Scientist: The target is 2-amino-4-hydroxy-6-hydroxymethyldihydropteridine pyrophosphokinase, a folate synthesis enzyme from Gammaproteobacteria.

Its sequence is: MIKVIIAIGSNLGDPVAQAKVAINALHQLPDSKVTAVSSLYSSSPMGPQDQPDYINAVVEIETNLAPMELLDLTQKIELEQGRVRKEERWGPRTLDLDIILFGDQTIDNERLTVPHYGMKEREFVLYPLAEIYNDLTLPDGTTLSQLLKTVDRNGLSIWED

The starting design, a 70-residue minibinder, is: QMTFEEFVEELKEEGIPIYAAMEESPDTAVVITNANRKRVMVFTFERDEDGDLVIADISWKPRPDEYRNQ

Where does it sit?

Colleague: Against a target helix and the neighboring strand, reaching nearby loops and a second helix. All structures and changes in binding here are computed, not measured. Each variant is compared with the best design so far, the parent sequence.

Scientist: Take I to V at position 55, where the binder's fourth strand rests against target N24. How should this variant rank against the parent sequence?

Colleague: Far above it in predicted binding, so V55 is kept. Valine still touches N24. The shorter side chain may fit more comfortably, but the contacts don't explain so large a gain.

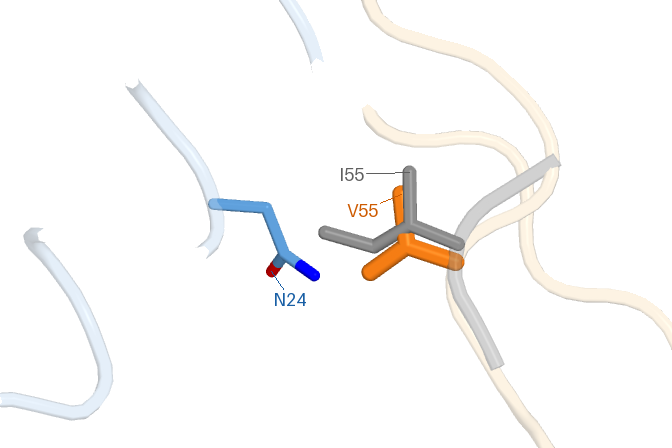
I to V at position 55 beside target N24, with the old side chain gray, the new one orange and target residues blue. These views use one predicted model apiece and draw its polar contacts as dashes; the discussion ignores those that don't recur across predictions.

Scientist: G to Y at position 15 replaces a loop residue that grazes target K33. Would this variant outcompete the parent sequence?

Colleague: No, it is predicted to lose, so G15 stays. Tyrosine reaches target H27, while binder W60 stops packing against target S38. The loop may need glycine's flexibility or small size.

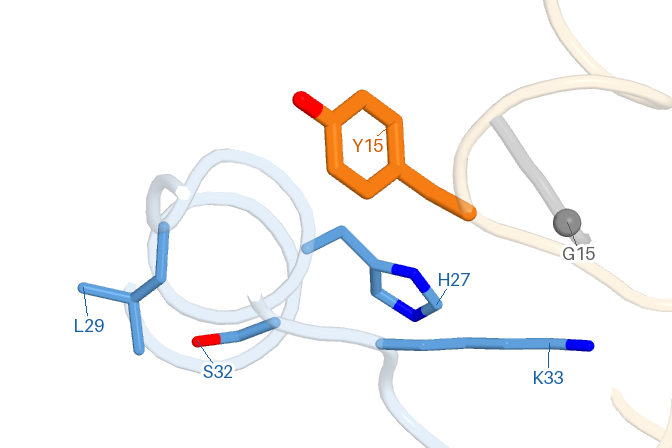
G to Y at position 15 near target H27 and K33, with the old binder laid onto the new pose.

Scientist: Consider N to T at position 36 with I to A at position 58. In the second strand, N36 hydrogen-bonds to target E131 and the V37 backbone, and touches I132. In the fourth, I58 lies against target K20 and I23, its backbone bonding to K20. Say whether the pair raises binding.

Colleague: It doesn't; predicted binding falls sharply, and both are dropped. No reliable bound arrangement emerges. Lost hydrogen bonds and lost nonpolar bulk could each contribute.

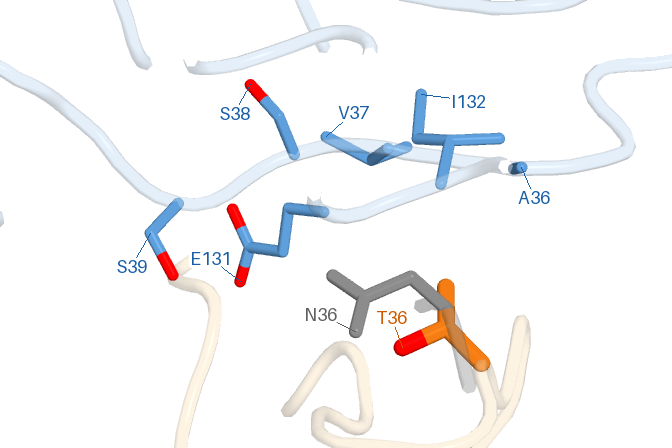
N to T at position 36 near target V37, E131 and I132, with the variant laid onto the earlier design's pose.

Scientist: Next are R to V at position 37 and W to F at position 60. Loop residue R37 hydrogen-bonds to target N134 and the A130 backbone. W60, in the fourth strand, covers target I23 and S38 through L40, bonding to the S38 backbone. Where does this variant rank?

Colleague: Above the parent sequence in the predictions, and both carry forward. V37 only brushes target E131, while F60 covers target V37 through L40. Binder M2, F7 and E14 gain contacts with target Q28, H27 and K33, respectively, though binder N36 leaves target I132. The binder may settle differently, but neither substitution can take sole credit.

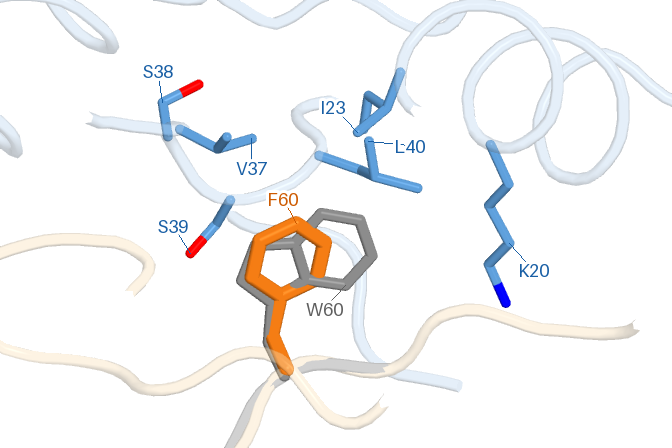
W to F at position 60, with target I23, V37, S38, S39 and L40.

Scientist: E to K at position 10 changes a first-helix residue with no stable target contact. Would it beat the parent sequence?

Colleague: Yes, it is expected to, and K10 is kept. Lysine hydrogen-bonds to the backbone of target S32. That probably helps, since its amine can donate to a carbonyl, which glutamate cannot.

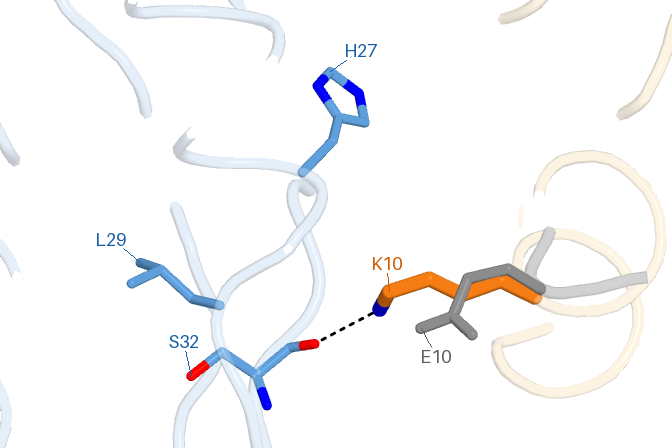
E to K at position 10, with target H27, L29 and S32.

Scientist: Now N to T at position 36 alone, replacing the asparagine bonded to target V37 and E131. Does that raise binding?

Colleague: No, it lowers predicted binding, so N36 stays. Threonine touches E131 but makes neither hydrogen bond, and binder F60 loses a contact it has with target I23 in the parent sequence. Asparagine's longer amide seems better suited to bridging the two partners.

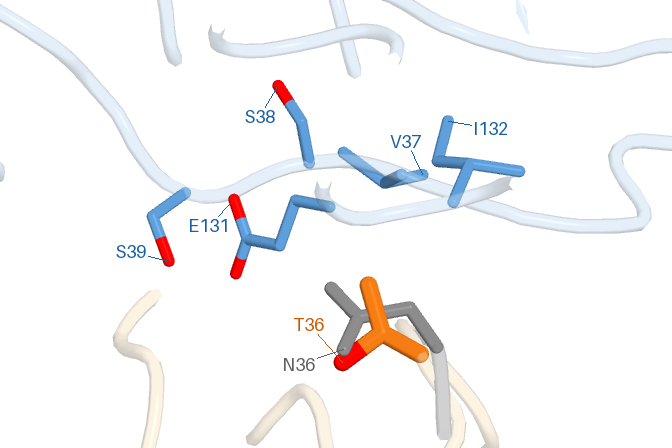
N to T at position 36, with target V37 and E131.

Scientist: F to Q at position 43 alters the third strand, where phenylalanine leans on target H27. How does it rank?

Colleague: Far below the parent sequence in predicted binding, and it is set aside. Its placement on the target is uncertain. Flexible, polar glutamine is probably a poor replacement for a flat ring against histidine.

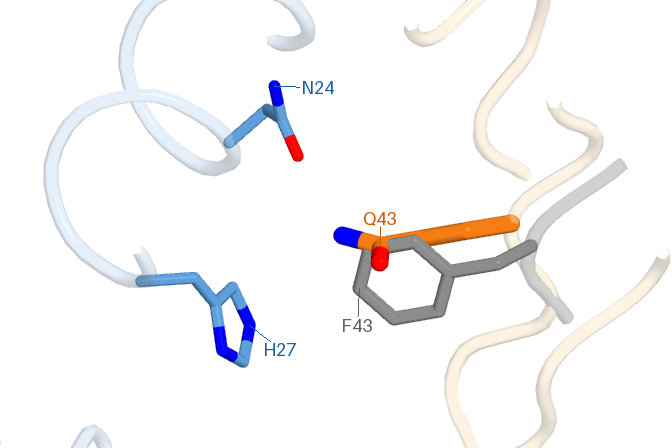
F to Q at position 43, with target N24 and H27.

Scientist: Take R to V at position 39 with F to Y at position 43, both in the third strand. R39 hydrogen-bonds to target S39 and forms a salt bridge with E160, while F43 meets target H27. Would this variant outcompete the parent sequence?

Colleague: No, it is expected to lose, and neither is kept. V39 only skims target S39 and E131; Y43 stays against H27 and adds a hydrogen bond. Among other shifts, binder N34 loses its bond to target T35. Losing arginine's polar contacts may be the cost, but the two effects aren't separated.

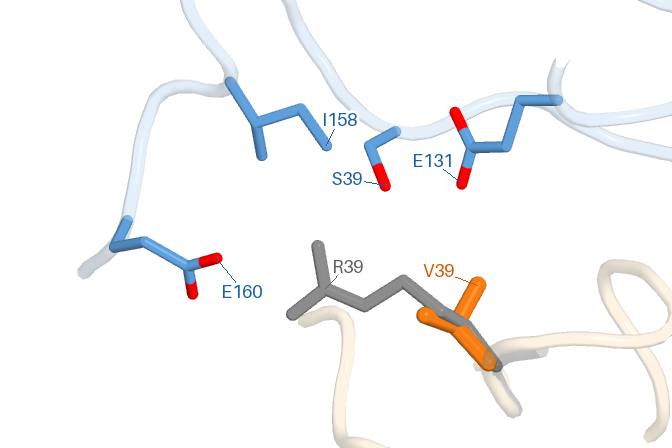
R to V at position 39, with target S39, E131 and E160.

Scientist: I to V at position 58 changes a side chain now touching target K20, I23 and N24. Say whether it raises binding.

Colleague: It doesn't; modelled binding drops, so I58 remains. Valine keeps the backbone bond and packing with K20 but loses I23 and N24, although binder M41 picks up I23. It seems too short to span this stretch of helix.

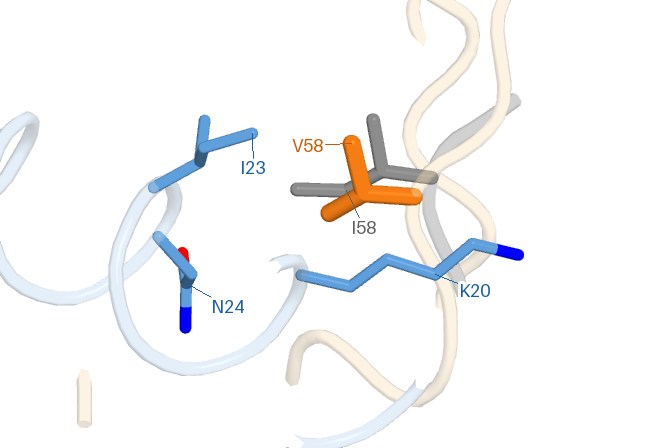
I to V at position 58, with target K20, I23 and N24.

Scientist: What about F to I at position 43 with D to M at position 57? F43 contacts target H27, and D57, in the fourth strand, forms a salt bridge with target K20. How should the pair rank?

Colleague: Far below the parent sequence, by prediction, so both are discarded. There is no dependable bound structure to read. Removing the aromatic ring, the charge pair or both could be responsible.

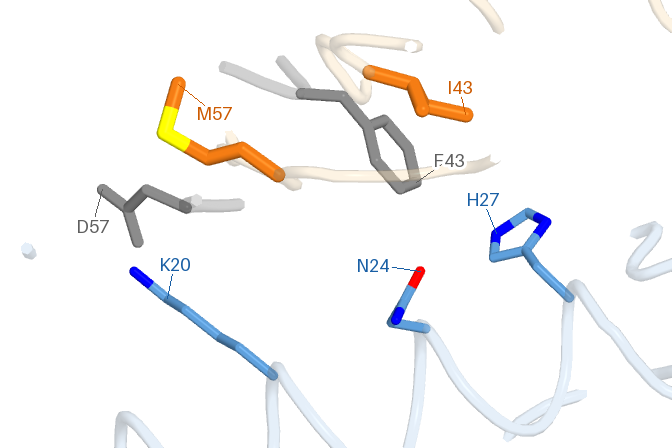
F to I at position 43 and D to M at position 57, with target K20, N24 and H27.

Scientist: N to G at position 34 replaces a second-strand residue that hydrogen-bonds to the backbone of target T35. Would it win against the parent sequence?

Colleague: No, it is predicted to bind less well, and N34 stays. Glycine makes no lasting contact. Binder A35 gains packing against target V37, but binder F60 loses target I23. The missing amide and a looser strand may both matter.

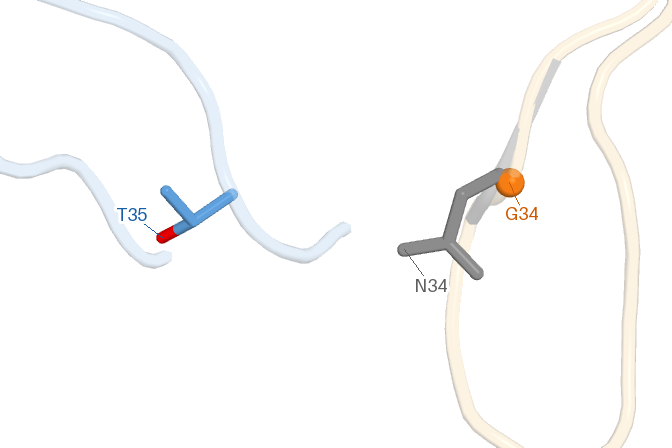
N to G at position 34, with target T35.

Scientist: R to K at position 39 swaps the residue linking target S39 and E160. Does binding rise?

Colleague: It doesn't; predicted binding is about flat, and the parent sequence keeps R39. Lysine retains the hydrogen bond to S39 without the E160 salt bridge, suggesting that the bridge adds little.

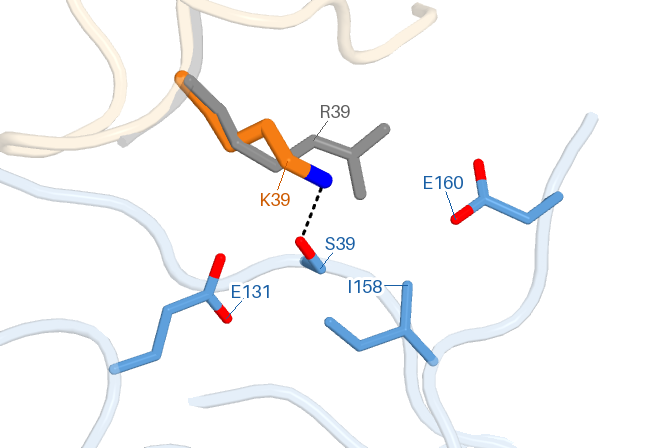
R to K at position 39, with target S39 and E160.

Scientist: Combine N to T at position 36 with I to M at position 58. N36 bonds to target V37 and E131, and I58 spans target K20, I23 and N24. Where does that rank?

Colleague: Far below the parent sequence in computed binding; neither carries forward. T36 again lacks the hydrogen bonds, while M58 keeps isoleucine's contacts. Target I23 gains binder M41 and loses binder F60. The drop exceeds that for T36 alone, so methionine may add a cost, perhaps through its flexibility.

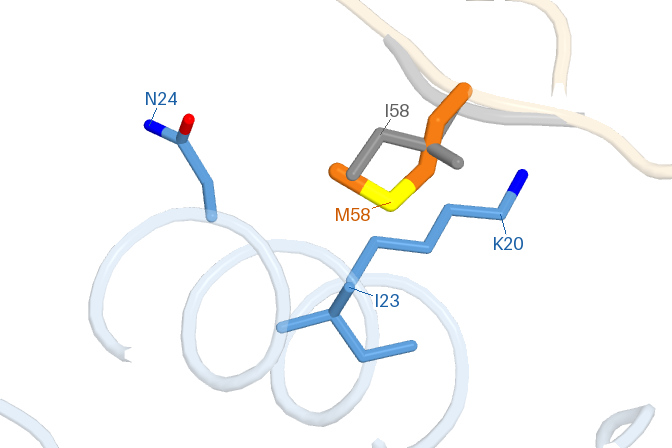
I to M at position 58, with target K20, I23 and N24.

Scientist: Now K to V at position 10 with N to Q at position 34. The old residues bond to the target backbone at S32 and T35, respectively. Would this variant outcompete the parent sequence?

Colleague: No, it is predicted to lose heavily, and both are rejected. V10 has no persistent contact, and Q34 hardly meets T35. Valine's side chain cannot hydrogen-bond, and glutamine's extra length may misplace its amide, though their shares of the loss are unknown.

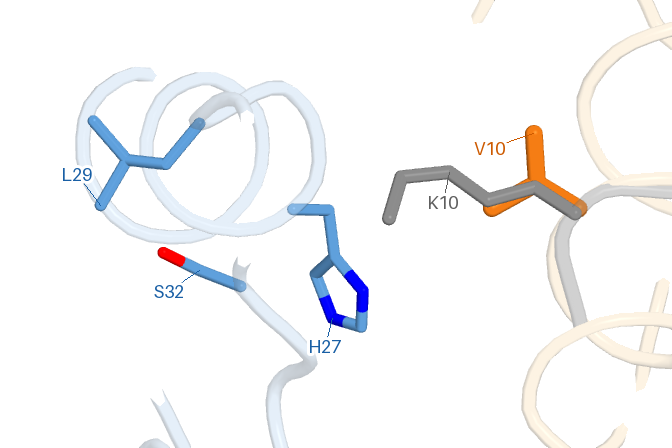
K to V at position 10, with target H27, L29 and S32.

Scientist: A to G at position 35 falls where the second strand pairs, backbone to backbone, with target V37. Say whether it raises binding.

Colleague: It doesn't; expected binding weakens, so A35 stays. The backbone bond survives, and binder I16 and V37 gain contacts with target T35 and E131, respectively. However, binder N36 loses its bond to E131, and binder F60 leaves target I23. Glycine may loosen the strand and shift its neighbors.

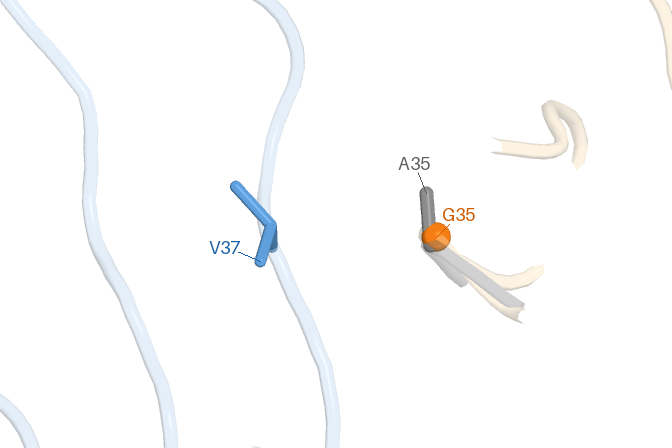
A to G at position 35, with target V37.

Scientist: F to K at position 43 replaces the ring against target H27. How should it rank?

Colleague: Far below the parent sequence in predicted binding, so F43 remains. The variant cannot be placed with confidence. Lysine's charged, flexible chain presumably cannot supply the ring's packing.

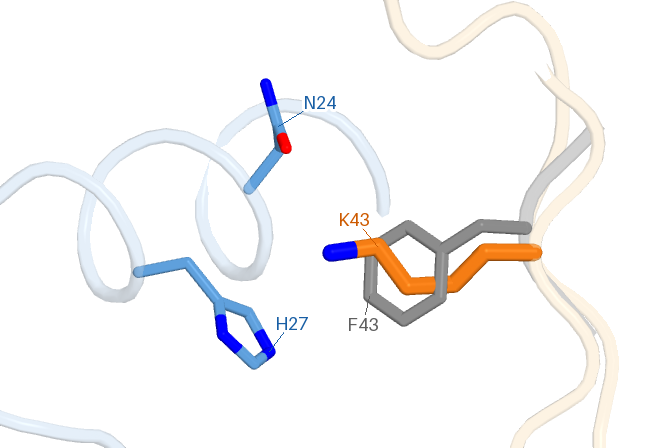
F to K at position 43, with target N24 and H27.

Scientist: Which design is best overall?

Colleague: The one carrying K10, V37, V55 and F60. It is predicted to bind far better than the start, with a confidently modelled interface.

Its sequence is: QMTFEEFVEKLKEEGIPIYAAMEESPDTAVVITNANVKRVMVFTFERDEDGDLVVADISFKPRPDEYRNQ

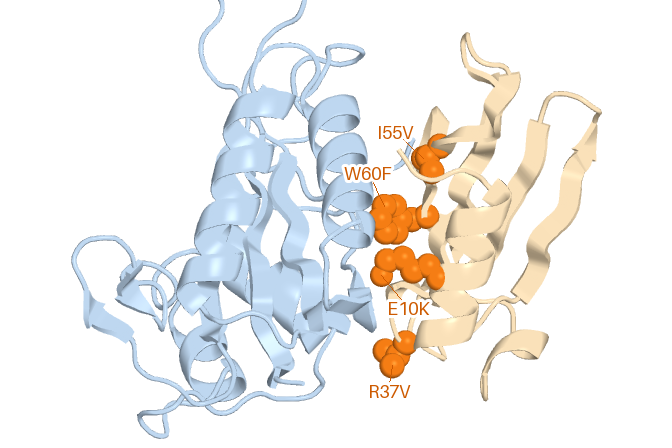
The whole final complex, with the target pale blue, the binder pale orange and side chains that differ from the start as orange spheres.

Scientist: What does this target want from a binder?

Colleague: Along the target helix, the predictions favor phenylalanine at binder position 43 against H27, compact valine at 55 against N24, and isoleucine at 58 across K20, I23 and N24. Phenylalanine at 60 and valine at 37 are favored as a pair.

Along the target strand, they favor hydrogen bonds to the backbone, from lysine at binder position 10, asparagines at 34 and 36, and the main chain of alanine at 35. Position 39 accepts arginine or lysine, both long enough to reach target S39. Binder D57 pairs with target K20, though its own contribution isn't isolated.

The predictions argue against nonaromatic residues at 43, valine at 58, threonine at 36, glycine at 34 or 35, and bulky tyrosine in the loop at 15.